Student: How does a nanobody grip a site where greasy phenylalanine rings lie beside loops full of polar groups? Burying the rings should pay, but burying a polar group without a partner has a cost.

Tutor: That is the problem posed by the FKBP-type prolyl isomerase domain of Helicobacter hepaticus trigger factor. Every structure and outcome here is computed, and none is measured.

Student: I number both chains sequentially, without an antibody numbering scheme.

The target is: DDTAQIDFEGFVDGKAFEGGKGENFNLAIGSNQFIPGFEDALIGMKNGEKRTIKVTFPEQYQAKHLAGKEASFDVTLHKILQKELP

The starting nanobody is: QVQLQESGGGLVQPGGSLRLSCAASGSSISHYYVGWYRQDPGKGRELVALITTGGRTEYAGSVKGRFTISRDNAKNTVYLEMSSLKPEDTAVYYCNAFPPLLYGEDAGFWGQGTQVTVSS

This is the structural model for those sequences.
């Protein structure tokens, strides 16, 4: 139920790809909305930590130029935002 | 959250042209990849054109050279220019906007569709 606030920039074959950059993005942990493996690669990150992760686009991904390709992401974790209950 | 509304469909003779619009509201389309899909009754949706956030385009072989997808982020709209239309292009056309890193059936937003009919 936690949300990770992250910056990220993705690269395929060493080149930034369109739509692969985000700043101050709030990623809901456990949502599995990002391509498979992305959330798992962030496990263990601490606030302020930078990490380069590798994740592969599904073969059935809609954009042909990314389908099946391994991407690397430079990720910065700003903070974990915990869901508050009333 | 983005809401999409297609327009520009209609009846056209073979060899004719139409321009479809996919107008977005609620938030900016600029951060989404956008695809145009078409569907005949009783069949699955076929992706015919895709445009990235930066304007890179990809087309199905059946429409390559006849259809052109474009985007105008200032108008929050994506277009499909269709020329040299054939009866086989008859379908309901839908636009779908999805963030590039998201994947799965909940990954994007769909419009309601616009009918294109190509008939003598």
């Amino acid at each position: 139920d936690d949300t990770a606030q992250i910056d990220f920039e993705g690269f395929v074959d060493g080149k930034a790809f369109e739509g692969g950059k985000g700043e101050n993005f709030n990623l809901a942990i456990g949502s599995n909305q990002f391509i498979p493996g992305f959330e798992d690669a962030l496990i263990g990150m601490k606030n302020g930590e930078k990490r380069t992760i590798k994740v592969t686009f599904p073969e059935q991904y809609q954009a042909k130029h990314l389908a099946g390709k391994e991407a690397s992401f430079d990720v910065t974790l700003h903070k974990i935002l915990q869901k508050e209950l009333p | 959250q983005v809401q999409l509304q297609e327009s520009g469909g209609g009846l056209v003779q073979p060899g004719g042209s139409l321009r479809l619009s996919c107008a977005a509201s609620g938030s900016s389309i600029s951060h989404y990849y956008v695809g145009w899909y078409r569907q005949d009754p009783g069949k699955g949706r076929e992706l015919v054109a895709l445009i990235t956030t930066g304007g890179r385009t990809e087309y199905a072989g059946s429409v390559k050279g006849r259809f052109t997808i474009s985007r105008d982020n200032a108008k929050n709209t994506v277009y499909l220019e269709m020329s040299s239309l054939k009866p086989e292009d008859t379908a309901v056309y839908y636009c779908n906007a999805f963030p590039p890193l998201l994947y799965g059936e909940d990954a994007g937003f769909w419009g309601q569709g616009t009918q294109v009919t190509v008939s003598s």

Does p.Pro100Leu/p.Tyr103Glu, in the binder's CDR3, compromise recognition?

Tutor: Yes, severely: the prediction finds no reliable binding pose. Pro100 lies against target Gly19, and Tyr103 against target Ile35, Pro58 and Tyr61. Losing proline's rigidity could hurt, as could putting a charge on that nonpolar patch, but the pair cannot separate these effects.

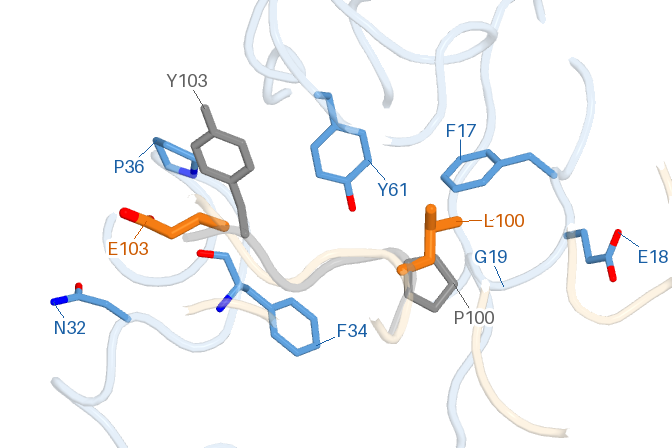
The p.Pro100Leu/p.Tyr103Glu site near target Gly19, Pro36 and Tyr61, with old side chains gray, new ones orange and target residues blue. Throughout, dashed lines are the polar contacts of just the one model drawn; the discussion ignores those that don't recur across predictions.

Student: Does p.Tyr33Glu, in CDR1, retain less affinity than the running best?

Tutor: Far less is predicted, with no trustworthy complex. Tyr33 hydrogen-bonds to the backbone of target Glu18 and rests on Glu18 and Ala63. Glutamate lacks the ring and probably repels that acidic neighbour.

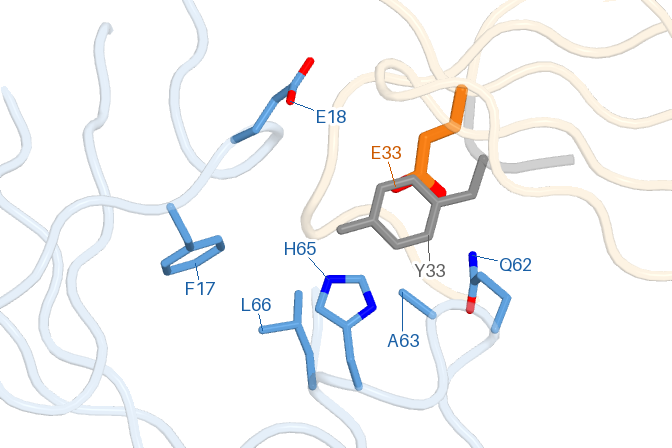
The p.Tyr33Glu site with target Glu18, Ala63 and His65.

Student: How would you tag p.Tyr33Ala/p.Arg56Leu: better, worse or tie?

Tutor: Much worse, with no credible pose predicted. Alanine cannot supply Tyr33's hydrogen bond or broad surface, while Arg56 in CDR2 gives up its place against target His65. Either mutation could contribute.

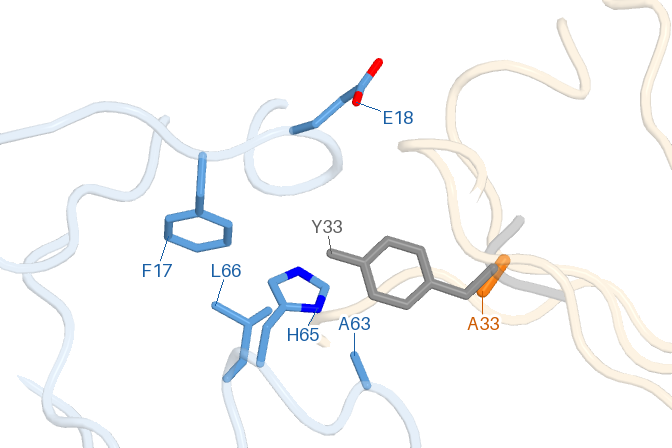
The p.Tyr33Ala mutation beside target Glu18, Ala63 and His65.

Student: Does p.Leu101Ile, in CDR3, strengthen or weaken the complex?

Tutor: It strengthens the modelled complex and becomes the running best. Leu101 sits among target Phe8, Phe34, Phe57 and Phe73. Isoleucine trades Phe34 and Phe57 for Phe25 and Phe38, keeping the backbone hydrogen bond to target Ile35. Binder Pro99 and Pro100 also gain packing, and Tyr33 bonds to target His65. Branching nearer the backbone may seat the whole loop better.

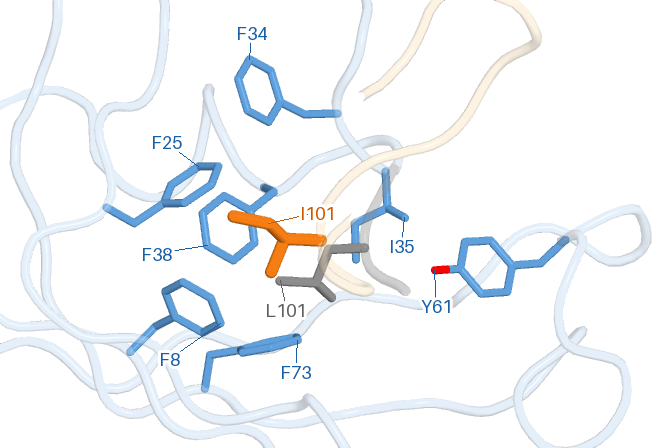
The p.Leu101Ile mutation among target Phe8, Phe25, Phe38 and Phe73.

Student: Is p.Ile101Met/p.Tyr103Val likely to make the binder stickier?

Tutor: No, it is predicted to be less sticky. Met101 touches target Phe8, Gly20 and Phe34, but loses Phe25, Phe38, Phe73 and the bond to Ile35. Val103 keeps tyrosine's partners. That points toward the flexible methionine, although the smaller valine may share the blame.

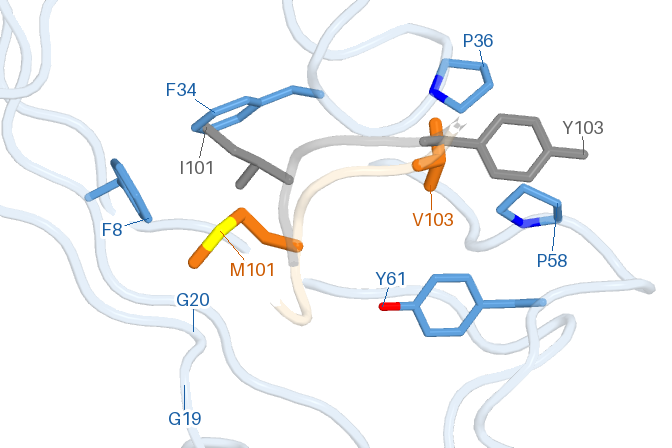
The p.Ile101Met/p.Tyr103Val mutations with target Phe8, Phe34, Pro58 and Tyr61.

Student: Does p.Pro99Leu, also in CDR3, compromise recognition?

Tutor: No, predicted recognition improves, and this is the new running best. Both residues lean on target Phe25, and binder Thr53 actually loses its packing on target Gly19. Leucine may cover the ring better or relax the loop, but the contacts do not explain the gain.

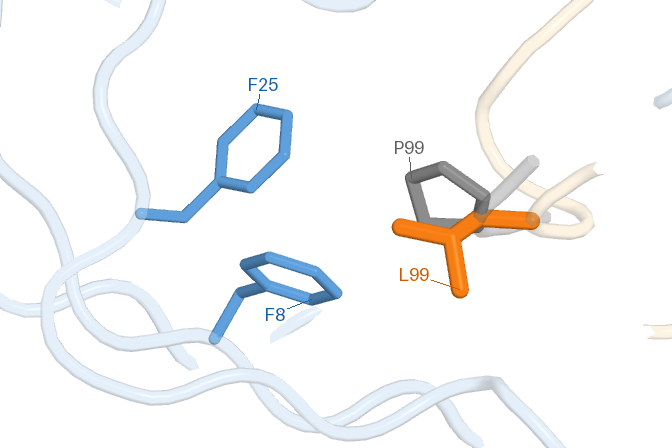
The p.Pro99Leu mutation near target Phe8 and Phe25.

Student: Does p.Gly54Asn/p.Ile101Leu retain less affinity than the running best?

Tutor: Yes, far less in the prediction. Asn54 in CDR2 keeps glycine's backbone bond to target Glu18 and adds a side-chain bond and packing there. Leu101 stays in the aromatic pocket but leaves target Phe25, and binder Leu102 loses its backbone bond to target Tyr61. Undoing the isoleucine probably costs something, and asparagine might strain the loop. Added contacts need not mean improvement.

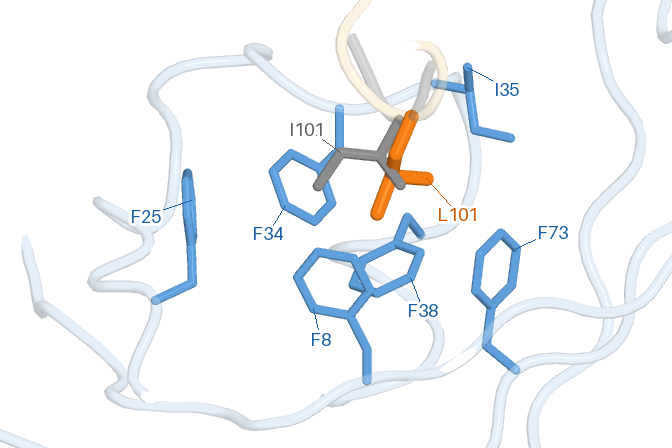
The p.Ile101Leu mutation among target Phe8, Phe25, Phe34 and Phe38.

Student: Better, worse or tie for p.Tyr33Gly/p.Tyr59Gly?

Tutor: Much worse, and no dependable pose is computed. Glycine removes the Tyr33 side chain that bridges target Glu18 and His65. Tyr59 in CDR2 bonds to target Lys64 through its backbone, which glycine could loosen. The loss at 33 fits the earlier results, but is not isolated here.

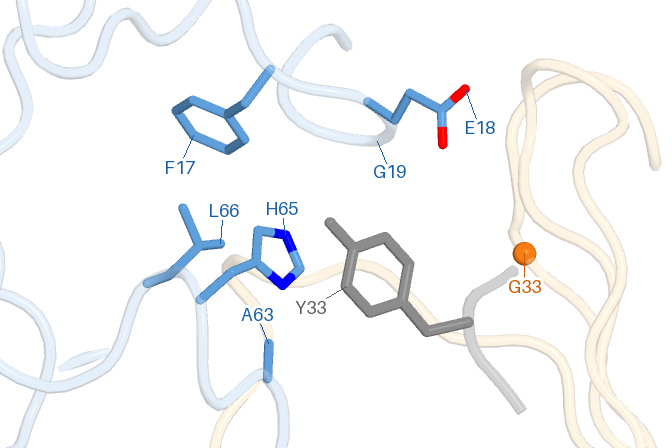
The p.Tyr33Gly mutation near target Glu18, Ala63 and His65.

Student: Does p.Ile101Ala strengthen or weaken the complex?

Tutor: It weakens the predicted complex. Alanine keeps the backbone bond to target Ile35 and touches Phe34 and Phe73, but no longer reaches Phe8 or Phe25. A methyl group probably leaves the pocket underfilled.

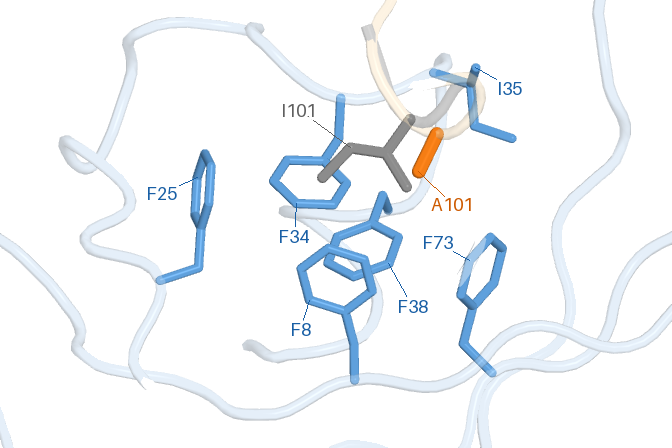
The p.Ile101Ala mutation with target Phe8, Phe25, Phe34 and Phe73.

Student: Is p.Tyr59Met likely to make the binder stickier?

Tutor: No, expect about the same affinity, so the running best stays. Methionine makes the same backbone hydrogen bond to target Lys64, which suggests that the tyrosine ring adds little to this interface.

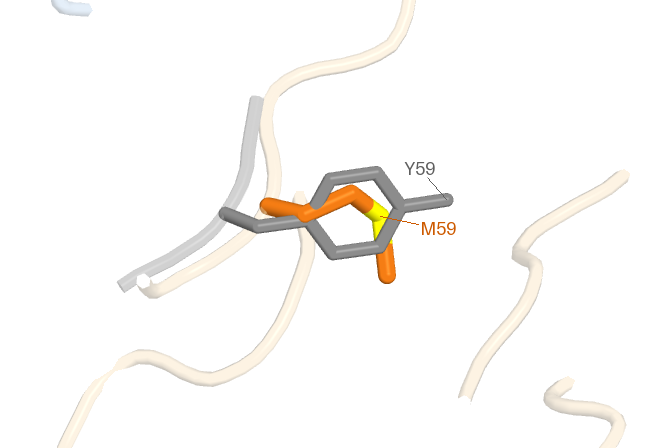
The p.Tyr59Met mutation, with no target residue close enough to be drawn.

Student: Does p.Thr53Leu/p.Leu102Gln compromise recognition?

Tutor: No, recognition improves in the model, and both mutations join the running best. Thr53 in CDR2 only grazes target Glu18 and Gly19, whereas the longer leucine settles against them. Gln102 in CDR3 keeps leucine's contact with target Phe34 and backbone bond to Tyr61. The new packing is a plausible cause, but neither mutation is tested alone.

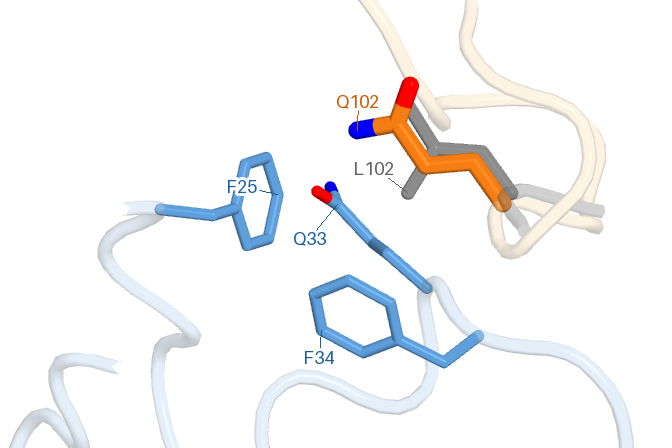
The p.Leu102Gln mutation beside target Phe25, Gln33 and Phe34.

Student: Does p.Pro100Ala retain less affinity than the running best?

Tutor: Yes, it is predicted to retain less. Pro100 now nestles against target Phe17, Gly19, Phe57 and Leu66. Alanine gains a backbone bond to Gly19 and keeps the one to Tyr61, but packs only on Phe17. The new bond apparently cannot repay the lost fit and rigidity of the ring.

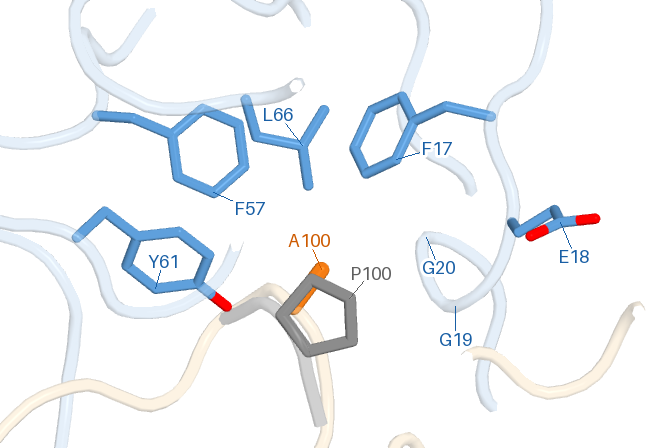
The p.Pro100Ala mutation with target Phe17, Gly19, Phe57 and Leu66.

Student: Which tag goes on p.Ile101Phe: better, worse or tie?

Tutor: Worse, by prediction. Phenylalanine meets the same target rings as isoleucine, now Phe8, Phe25, Phe34, Phe38 and Phe73, and keeps the bond to Ile35. The contacts do not account for the drop, though a large, flat ring may crowd the pocket.

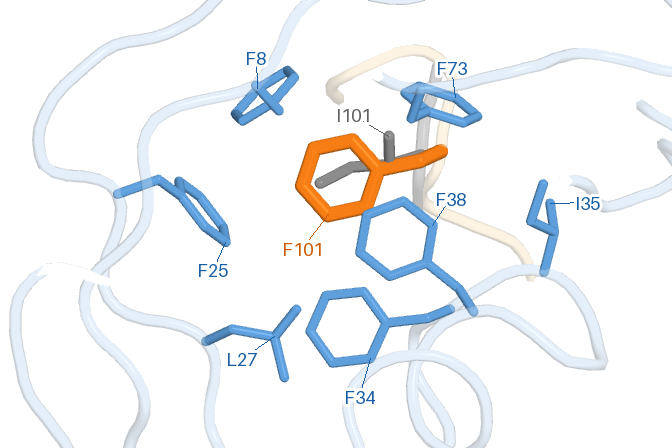
The p.Ile101Phe mutation among target Phe8, Phe25, Phe34, Phe38 and Phe73.

Student: On this running best, does p.Tyr33Glu strengthen or weaken the complex?

Tutor: It greatly weakens the predicted complex, again leaving no reliable pose. Tyrosine's bonds to target His65 and the Glu18 backbone are given up along with its packing. The gains elsewhere do not seem to make up for this ring.

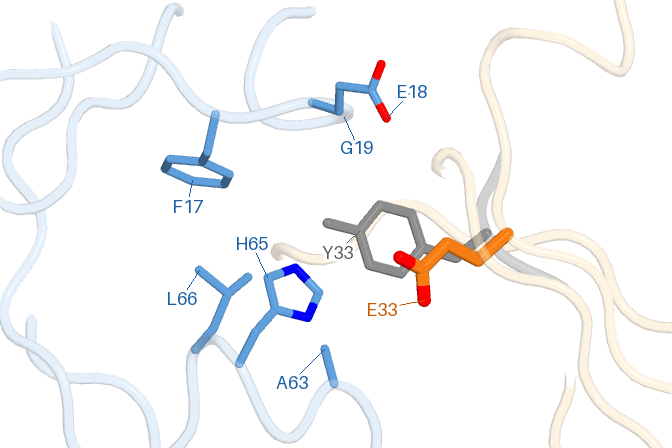
The p.Tyr33Glu site with target Glu18, His65 and Leu66.

Student: Is p.Tyr103Leu likely to make the binder stickier?

Tutor: No, the model makes it less sticky. Leucine keeps the backbone bond to target Gln33 and the contact with Ile35, but exchanges Pro58 and Tyr61 for Gln33 and Phe34. Binder Asp106 also loses its backbone bond to Gln33. Being hydrophobic seems insufficient here, and tyrosine's broad ring probably covers the patch better.

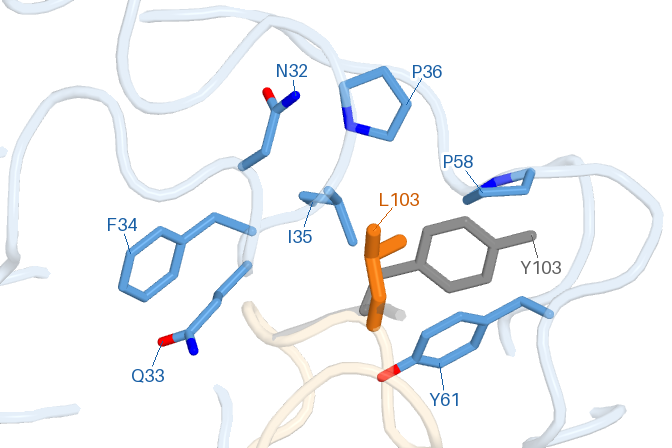
The p.Tyr103Leu mutation with target Gln33, Ile35, Pro58 and Tyr61.

Student: Does p.Pro100Tyr compromise recognition?

Tutor: Yes, badly, with no convincing pose predicted. Tyrosine is probably too bulky for the niche that proline occupies between target Phe17, Gly19, Phe57 and Leu66, and it also releases the constraint on the backbone.

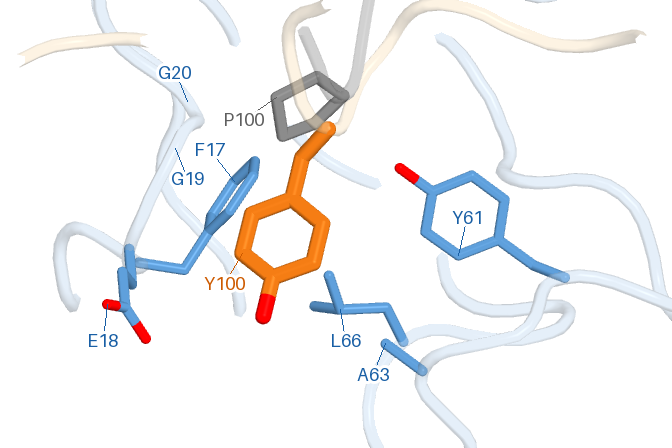
The p.Pro100Tyr site near target Phe17, Gly19 and Leu66.

Student: Does p.Leu50Ile/p.Thr52Phe, in CDR2, retain less affinity than the running best?

Tutor: Yes, far less is expected. Leu50 rests on target Gln62 and Ala63, while isoleucine just brushes Gln62. Phe52 gives up threonine's hydrogen bond to target Glu18 and lies on Ala63 and His65 instead. Binder Leu53 gains a backbone bond to Glu18, but Glu58 loses its bonds to the backbone of target Lys64 and His65. The pair seems to disturb a polar network, though their separate shares are unknown.

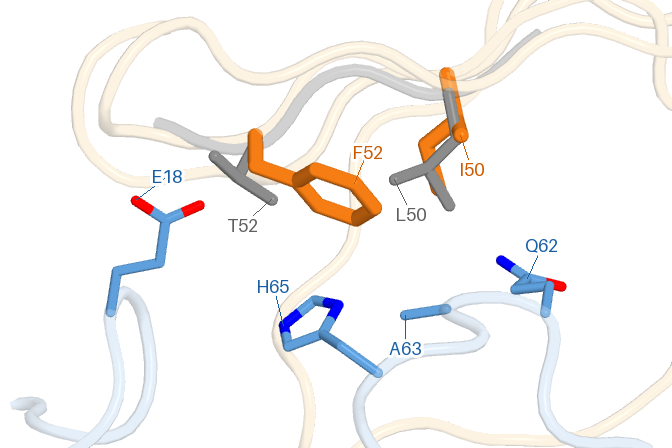
The p.Leu50Ile/p.Thr52Phe mutations with target Glu18, Gln62, Ala63 and His65.

Student: Which candidate is best overall?

Tutor: The one carrying p.Thr53Leu/p.Pro99Leu/p.Leu101Ile/p.Leu102Gln. It is predicted to bind far better than the starting nanobody, with a confidently modelled interface.

Its sequence is: QVQLQESGGGLVQPGGSLRLSCAASGSSISHYYVGWYRQDPGKGRELVALITLGGRTEYAGSVKGRFTISRDNAKNTVYLEMSSLKPEDTAVYYCNAFLPIQYGEDAGFWGQGTQVTVSS

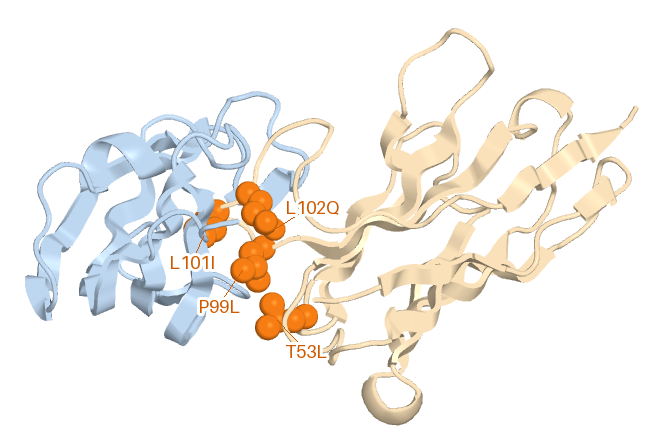
The final complex, with the target pale blue, the binder pale orange and side chains that differ from the start as orange spheres.

Student: So what does this target want from a binder?

Tutor: The predictions favor a CDR3 shaped closely to the aromatic pocket. At binder position 101 that means isoleucine, which does better alone than leucine, tiny alanine or bulky phenylalanine. They favor compact, rigid proline at 100, leucine at 99 against target Phe25, and tyrosine at 103 over target Ile35, Pro58 and Tyr61. Backbone hydrogen bonds to target Gln33, Ile35 and Tyr61 accompany that packing.

At the polar edge, they favor binder Tyr33 spanning target Glu18 and His65, with Leu50, Thr52, Gly54 and Glu58 left in place, although the evidence for those is less direct. Leu53 and Gln102 are supported as a pair, and position 59 tolerates methionine. The mutations to avoid are an acid or a very small residue at 33, large rings at 100 or 101, and those that break the hydrogen bonds around target Glu18, Lys64 and His65.